# Fitting a helical minibinder to a Caulobacter recombinase family protein

The site on this recombinase family protein, from an unclassified Caulobacter, is a hydrophobic strip bordered by arginines and acidic residues. A binder has to cover the greasy middle while accommodating charges of both signs around it.

Target sequence: MARIIGYDRGLTGGDVPALTALGCEESFIDARPGTSVMLPSLEAAVERLSPGDVLAVLRLGAMGHDLRDLAPRLLALHRRGLHLVSRDDGVDTRADGGRFFEFVQMLARLQDEAAAERRKRAEPGATTRAADISDDDWDEIEPQLAAGEISVAQAAEILDVSRAAVLRRMKA

Starting binder, 67 residues: SIEAYMDKVVDKAKEFVSKAKNKEERYELLEKFIDEVLESEEFFEFLEELKNSGSSLHREIYNFLVN

The predicted pose of the binder on its target:
């Protein structure tokens, strides 16, 4: 019988009741900021799965910071014969004939070639720095900070930023 | 639509590479197909549709393809 394992990510934990409602027998949670590239609980969840089993998430963004992080993870699932369910994105690879993974593969190929063309024409240029604290992360932590449930130092540690960055965000 | 375009591209890619006689030719045909897609007016229209969609997933796809 195929296993369904849930995964979620958030600074205050995951929505385990929602994952249970999807039929997940076990759920793995990373309490990490949205900008983190390290998702050890996701890796552990995927290691629990065998070909034919299902990884279930509430949204694709739980599995990666952006599509550049996400696409390799999705293709790795596919290479191992794993299925993916993403509730909010309407994805269920058990029911789509593998079409979702074909889309991801095609997007990756298009991206590779488009990026190569951009490099040919692009001047060496500055890249924009990621914001120190995303709006989503701030919305998740700010109520606890305002209520005095955590300190500025604790917020900085949870968000993986300097205390100065937290203080600056509080004054905005 | 976004899904209809991606369905069409995936199906056309499969058809285009079905003519290949070995893995090496298959990669060559696929590379040529991708180049043709990126030069097409339809792909440009697809990028504009993604940009203006209002869906966070569509914005992520747009950013993935242009950045």
């Amino acid at each position: 019988m195929a296993r369904i394992i849930g995964y979620d990510r958030g600074l205050t934990g995951g929505d385990v009741p929602a994952l249970t409602a999807l039929g997940c027998e076990e759920s793995f949670i990373d309490a990490r900021p949205g900008t983190s590239v390290m998702l050890p609980s996701l890796e552990a969840a995927v290691e629990r799965l065998s070909p034919g089993d299902v990884l279930a998430v509430l949204r694709l963004g739980a599995m990666g910071h952006d599509l550049r992080d996400l696409a390799p993870r999705l293709l790795a699932l596919h290479r191992r014969g794993l299925h993916l369910v993403s509730r909010d994105d309407g994805v269920d690879t058990r029911a789509d004939g593998g079409r979702f993974f074909e889309f991801v593969q095609m997007l990756a190929r298009l991206q590779d070639e488009a990026a190569a063309e951009r490099r040919k024409r692009a001047e060496p240029g500055a890249t924009t720095r990621a914001a120190d604290i995303s709006d989503d992360d701030w919305d998740e932590i700010e109520p606890q900070l305002a209520a005095g449930e955590i300190s500025v130092a604790q917020a900085a540690e949870i968000l993986d930023v300097s205390r100065a960055a937290v203080l600056r965000r509080m004054k905005a | 639509s976004i899904e209809a375009y991606m369905d069409k591209v995936v199906d056309k890619a499969k058809e285009f590479v079905s003519k290949a006689k070995n893995k090496e030719e298959r990669y060559e045909l696929l590379e040529k197909f991708i180049d043709e897609v990126l030069e097409s007016e339809e792909f440009f229209e697809f990028l504009e549709e993604l940009k203006n969609s209002g869906s966070s997933l569509h914005r992520e796809i747009y950013n993935f393809l242009v950045n």

All structures and changes in binding described here are computed predictions, not measurements.

In the starting model, binder helix 1 lies across target F103 and M106, helix 2 follows target R109, L110 and E113, and helix 4 meets target L67, L107 and Q111. Each step alters the working design, meaning the best one so far.

## Step 1: V9W + I61L

Where V9W + I61L is made, predicted affinity falls steeply. Binder V9 normally rests on target M106, and binder I61 on target L107. The variant cannot be placed reliably, so crowding by tryptophan and a poor fit of leucine are only possibilities. Neither change is kept.

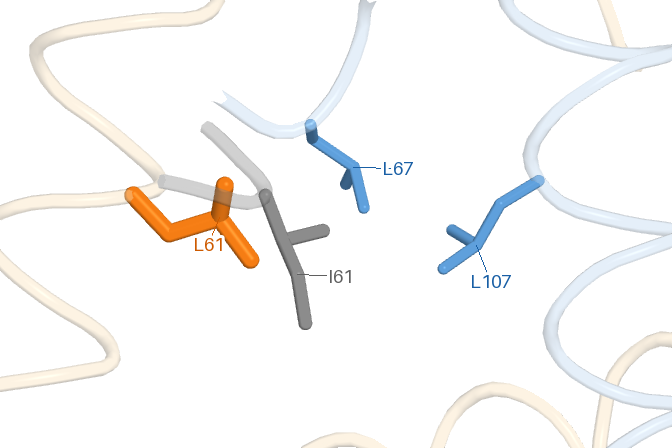
I61L laid onto the earlier pose, with the old side chain gray, the new one orange and target L67 and L107 blue. The close-ups each come from a single predicted structure, whose polar contacts are dashed; the text counts only contacts that most of the models share.

## Step 2: M6L + D7E

With M6L + D7E, the binder is predicted to grip the target far worse. Binder M6 spans target F103, M106 and L107, while binder D7 pairs with target R99 and leans on F103. Both changes look conservative but alter reach, which may matter here; the model finds no convincing arrangement. Both are dropped.

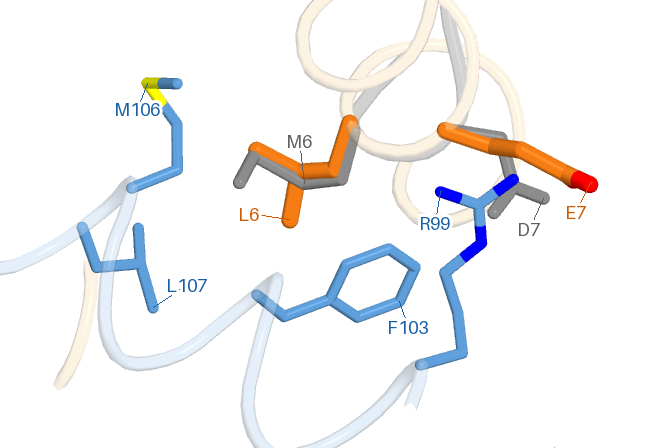
M6L + D7E laid onto the earlier pose, beside target R99, F103, M106 and L107.

## Step 3: D7M + V37L + L38K

Under D7M + V37L + L38K, the modelled interaction is strongly disfavoured. The binder gives up an acid facing target R99, enlarges a valine against target L110, and puts a charge where leucine covered target L110, E113 and A114. With no dependable pose, any of these could be responsible. The starting design stays.

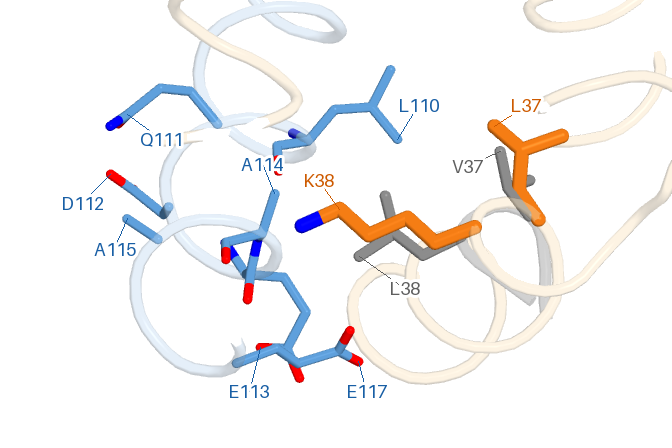
V37L + L38K laid onto the earlier pose, near target L110, E113, A114 and E117.

## Step 4: I34Q + L38N + F64M

With I34Q + L38N + F64M applied, binding is expected to be greatly reduced. Binder I34 and L38 both cover target L110, and binder F64 sits among target L67, R68, L107, A108 and Q111. Two amides and a lost ring plausibly remove too much hydrophobic surface, though the variant's placement is too uncertain to tell. It is discarded.

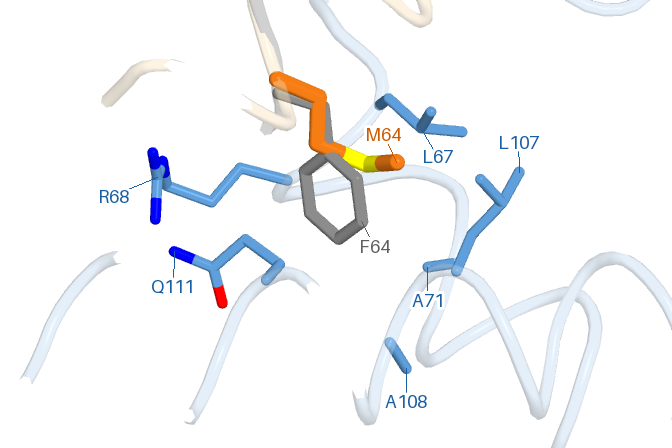
F64M laid onto the earlier pose, among target L67, R68, L107, A108 and Q111.

## Step 5: E60M

The E60M variant's predicted affinity is much higher than the working design's. The binder's glutamate lay against target D66, another acid, whereas methionine reaches the hydrophobic target L70. Binder L57 also settles onto target L60 and D89, and binder V10 onto target R99. Trading an awkward charge for nonpolar packing probably seats helix 4 better. E60M is carried forward.

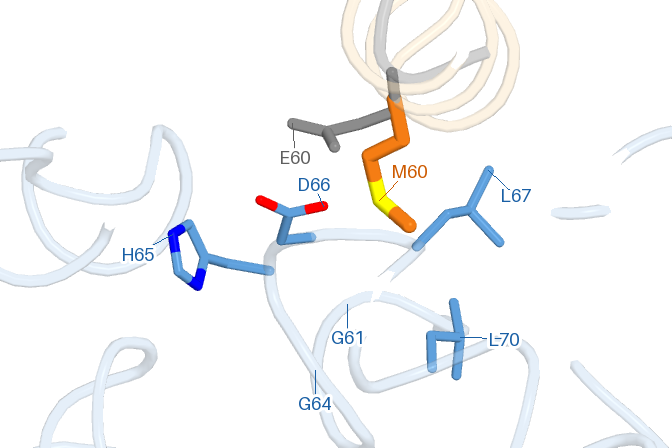
E60M beside target H65, D66, L67 and L70.

## Step 6: V9Q + F64Y

Where V9Q + F64Y is made, computed affinity is roughly preserved. Binder Q9 only grazes target M106, which binder V10 also leaves, while Y64 keeps the phenylalanine's neighbours. The site seems to have room for the hydroxyl, but neither change is adopted.

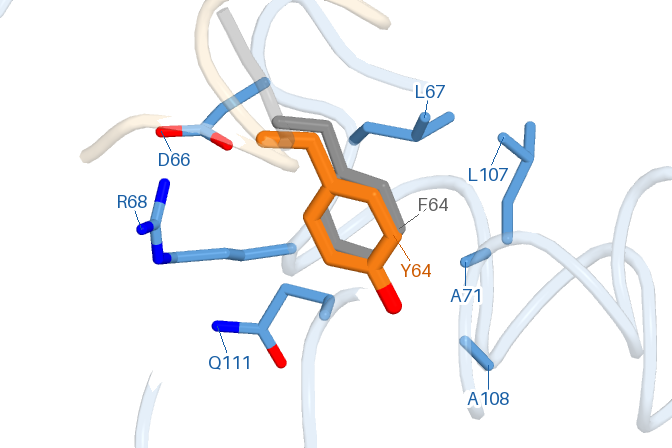
F64Y among target L67, R68, L107, A108 and Q111.

## Step 7: D11E

With D11E, the modelled binder grips the target worse. Its aspartate formed a salt bridge with target R99, but glutamate finds no lasting partner. Binder D7 and V10 also slip off target F103, although binder I61 picks it up. Since the charge is unchanged, the extra length is the likely problem. D11 stays.

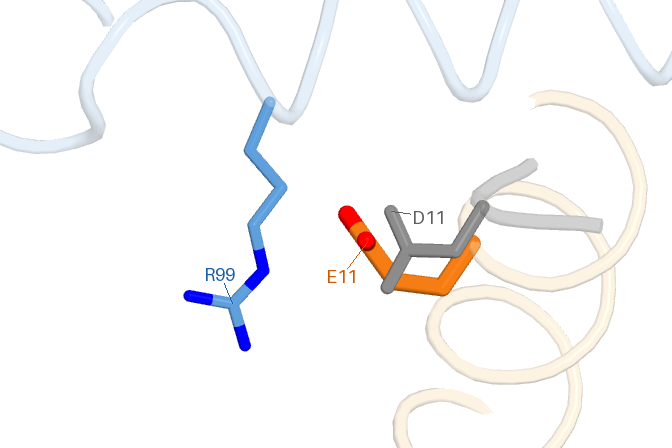
D11E next to target R99.

## Step 8: Y27E + D35S

Under Y27E + D35S, interaction with the target is predicted to be favoured. Binder Y27 had no stable contact, and E27 now forms a salt bridge with target R109. Binder D35 sat close to target E113 and E117, while the neutral serine stays clear. Added attraction, relieved repulsion or both could explain the gain. Both changes join the working design.

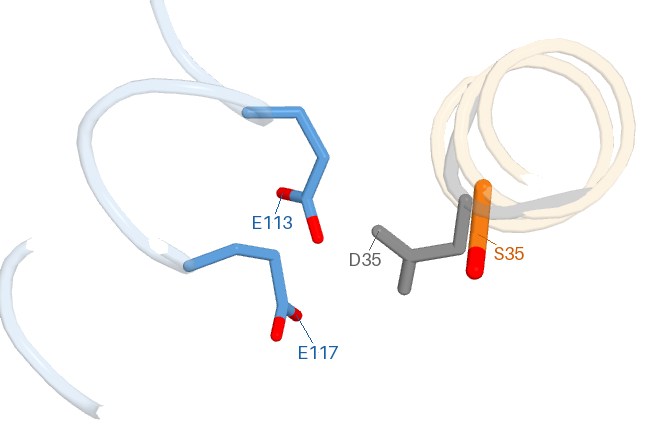
D35S opposite target E113 and E117.

## Step 9: D7E + F64I

With D7E + F64I applied, computed binding is sharply reduced. Binder E7 still pairs with target R99 but leaves F103; binder V10 loses both of those residues, and binder D11 loses its salt bridge. Isoleucine at 64 no longer reaches target L107 and A108 as the ring did. Both helices appear to loosen, and the pair is rejected.

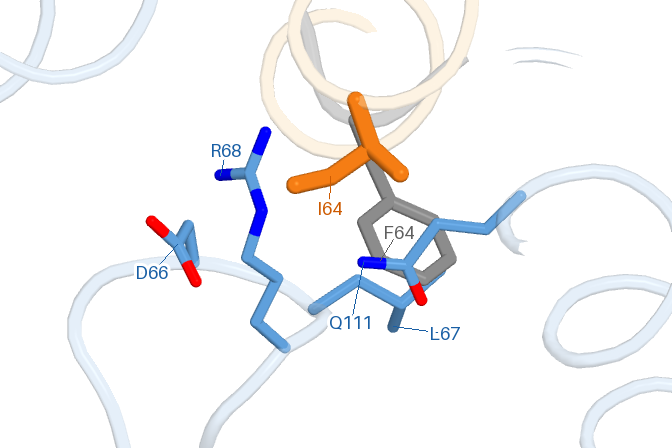
F64I, with the old binder laid onto the new pose, near target D66, L67, R68 and Q111.

## Step 10: E31Q

The E31Q variant's predicted affinity is about the same as the working design's. The binder's glutamate only brushed target R109, whereas glutamine hydrogen-bonds to target R109 and E113. Such bonds may do little more than replace bonds to water. The change is not retained here.

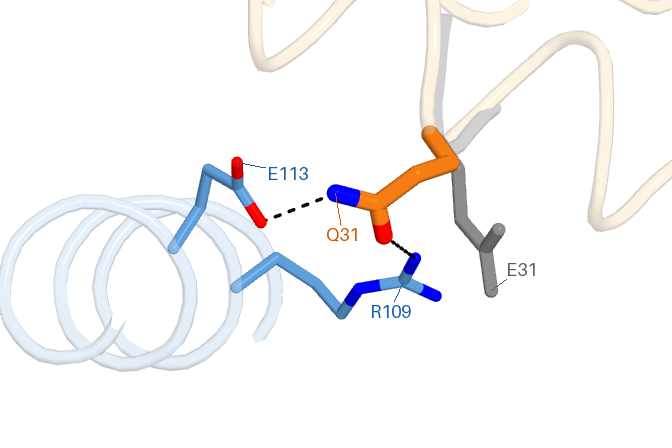
E31Q beside target R109 and E113.

## Step 11: V10Y + E31Q + F64Y

Where V10Y + E31Q + F64Y is made, modelled affinity drops a long way. Binder V10 fitted among target R99, E102 and F103, but tyrosine keeps only E102, and binder K14 loses its salt bridge to that residue. Binder Q31 scarcely reaches target E113, while Y64 holds the ring's usual contacts. The other two changes were tolerated earlier, so bulk at position 10 is a reasonable but unisolated suspect. None is kept.

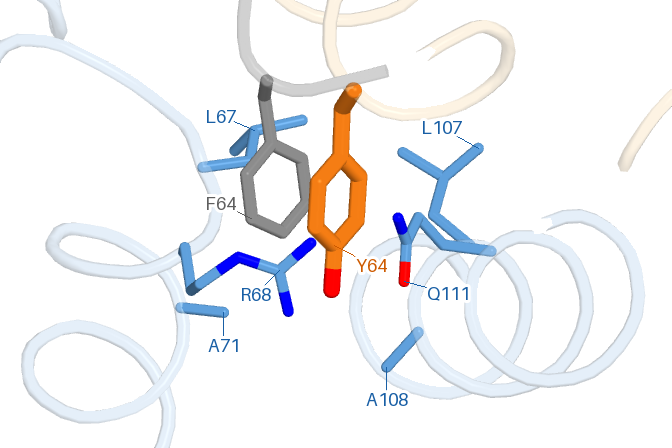
F64Y with target L67, R68, A71, L107, A108 and Q111.

## Step 12: E31Q + S56E + F64Y

With E31Q + S56E + F64Y, the binder is expected to grip the target better. Binder E56 forms a salt bridge with target R59, where serine had no regular partner. Binder Q31 hydrogen-bonds to target R109 and E113, and Y64 preserves the aromatic packing. The new ion pair is an appealing explanation, but S56E is never tried alone, so the gain belongs to the set. All three are carried forward.

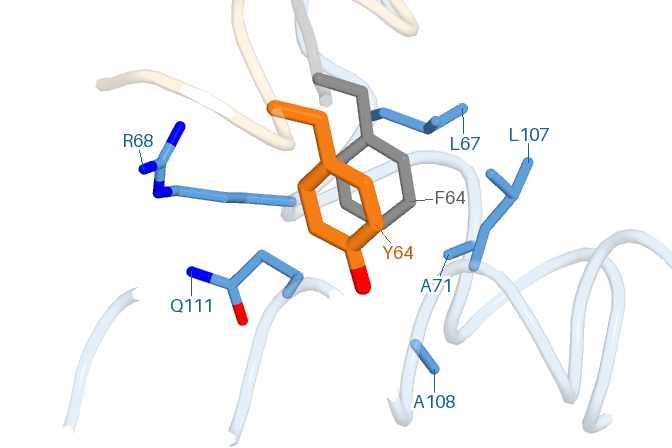
F64Y surrounded by target L67, R68, L107, A108 and Q111.

## Step 13: M6Y

Under M6Y, the predicted interaction is disfavoured. The binder's methionine touched target F103, M106 and L107, but tyrosine manages only F103. A flexible chain can probably follow this surface in a way that a rigid ring cannot. M6 stays.

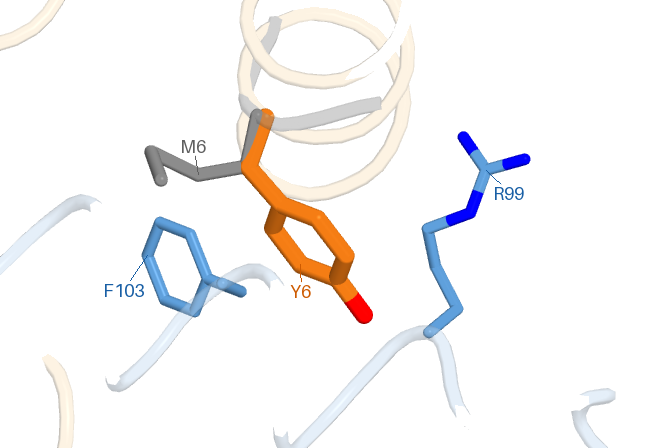
M6Y, with the old binder laid onto the new pose, near target R99 and F103.

## Step 14: L30A

With L30A applied, binding is expected to be maintained. Shortening this binder side chain nearly removes its contact with target R109, while binder V10 regains target M106. The leucine's contribution seems small or easily offset. The working design is unchanged.

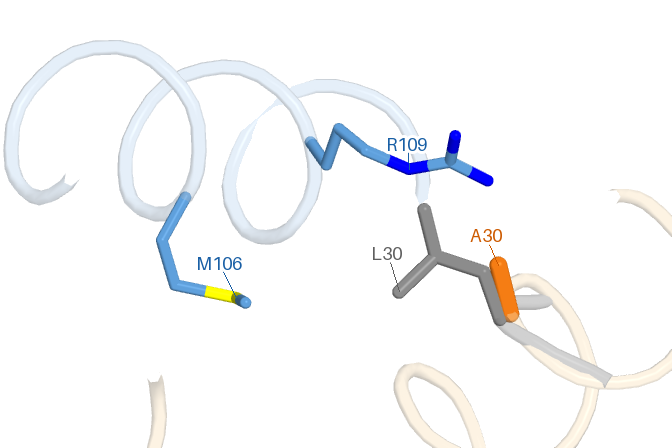
L30A near target M106 and R109.

## Step 15: D7E + E27W + E39P

The D7E + E27W + E39P variant's computed affinity is far lower than the working design's. Tryptophan cannot replace the salt bridge to target R109, proline may distort binder helix 2 where E39 hardly met the target, and the acid facing target R99 is lengthened again. No trustworthy pose emerges to separate these effects, and all are dropped.

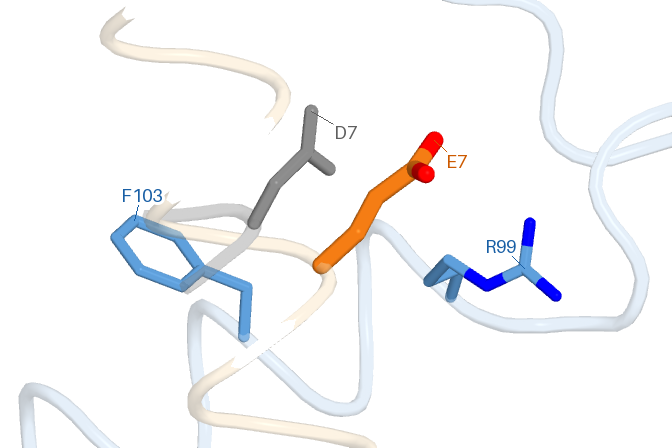
D7E beside target R99 and F103.

## Step 16: F44L

Where F44L is made, predicted affinity is essentially preserved. Binder F44, on helix 3, lies against target L167 and K171, and leucine makes no persistent contact. This outlying patch apparently adds little. The working design keeps F44.

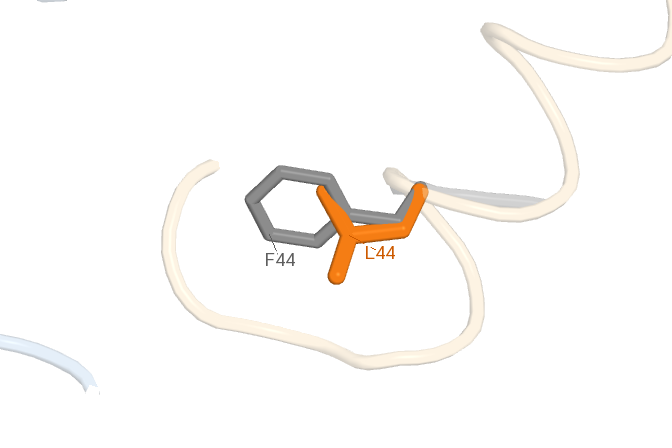
F44L, with the old binder laid onto the new pose and no target residue close enough to draw.

## Step 17: D7T + E56R

With D7T + E56R, the modelled binder grips the target about as well as before. Threonine gives up the salt bridge to target R99 and only skims F103. Position 56 loses target R59, but its arginine reaches target D135 and pairs with D136 and D139. The new ion pairs may offset the lost ones. Neither change is adopted.

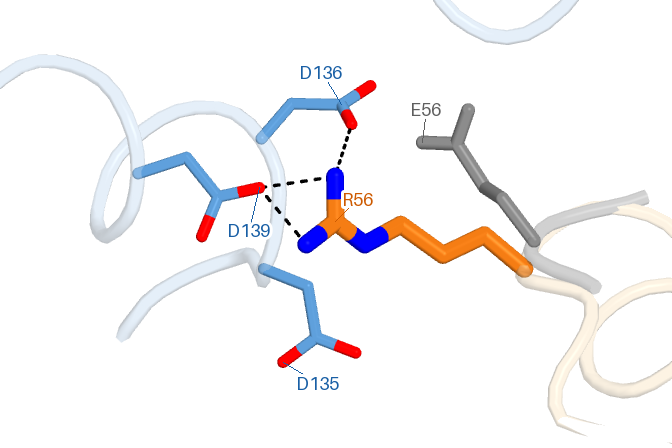
E56R, with the old binder laid onto the new pose, near target D135, D136 and D139.

## Step 18: E3K + V9T + L65Y

Under E3K + V9T + L65Y, the computed interaction is disfavoured. Binder position 3 remains at the fringe of target F103, and T9 still meets target M106. Binder Y65 keeps the leucine's packing partners and hydrogen-bonds to the backbone of target L107, but loses a backbone bond to target R118; binder Y64 also leaves target A108. These modest shifts do not clearly explain the loss. The variant is set aside.

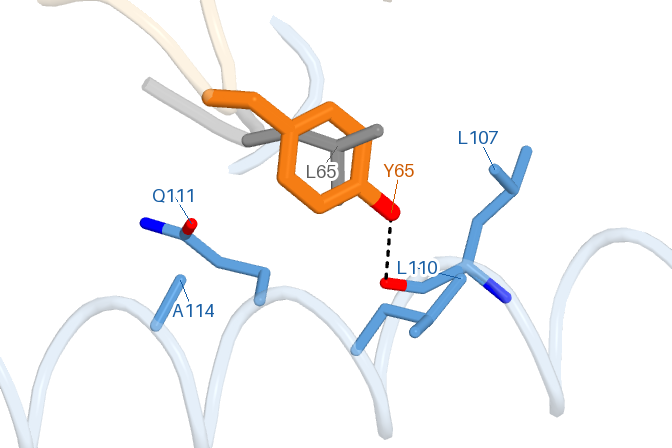
L65Y among target L107, L110, Q111 and A114.

## The resulting design: Y27E + E31Q + D35S + S56E + E60M + F64Y

The best design is the one from step 12, predicted to bind far better than the start and with a confidently modelled interface.

Final sequence: SIEAYMDKVVDKAKEFVSKAKNKEEREELLQKFISEVLESEEFFEFLEELKNSGSELHRMIYNYLVN

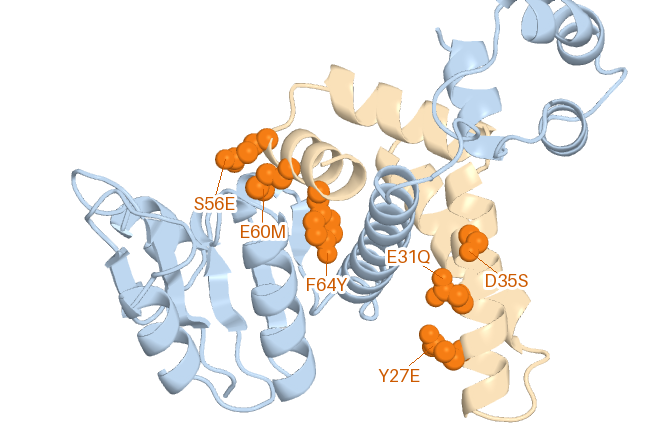
The whole final complex, with the target pale blue, the binder pale orange and side chains that differ from the start as orange spheres.

## What this target wants from a binder

The predictions favour closely fitted hydrophobic side chains along the central strip: binder M6 and V10 around target F103, binder I34, V37 and L38 over target L110, and binder I61 and L65 on target L107. Binder position 64 suits an aromatic ring, either phenylalanine or tyrosine. The clearest single gain comes from methionine at 60, which replaces an acid beside target D66 and reaches target L70.

At the edges, the models favour complementary charge: a short acid at binder 11 for target R99, and an acid at 27 for target R109 together with a neutral residue at 35 opposite target E113 and E117. Binder position 56 finds partners with either charge, while the contacts at 30 and 44 seem dispensable.

The predictions argue against tyrosine at binder 6 and glutamate at 11. Bulk at 10, polar replacements at 34 and 38, and glutamate at 7 also look best avoided, although each appears only alongside other changes.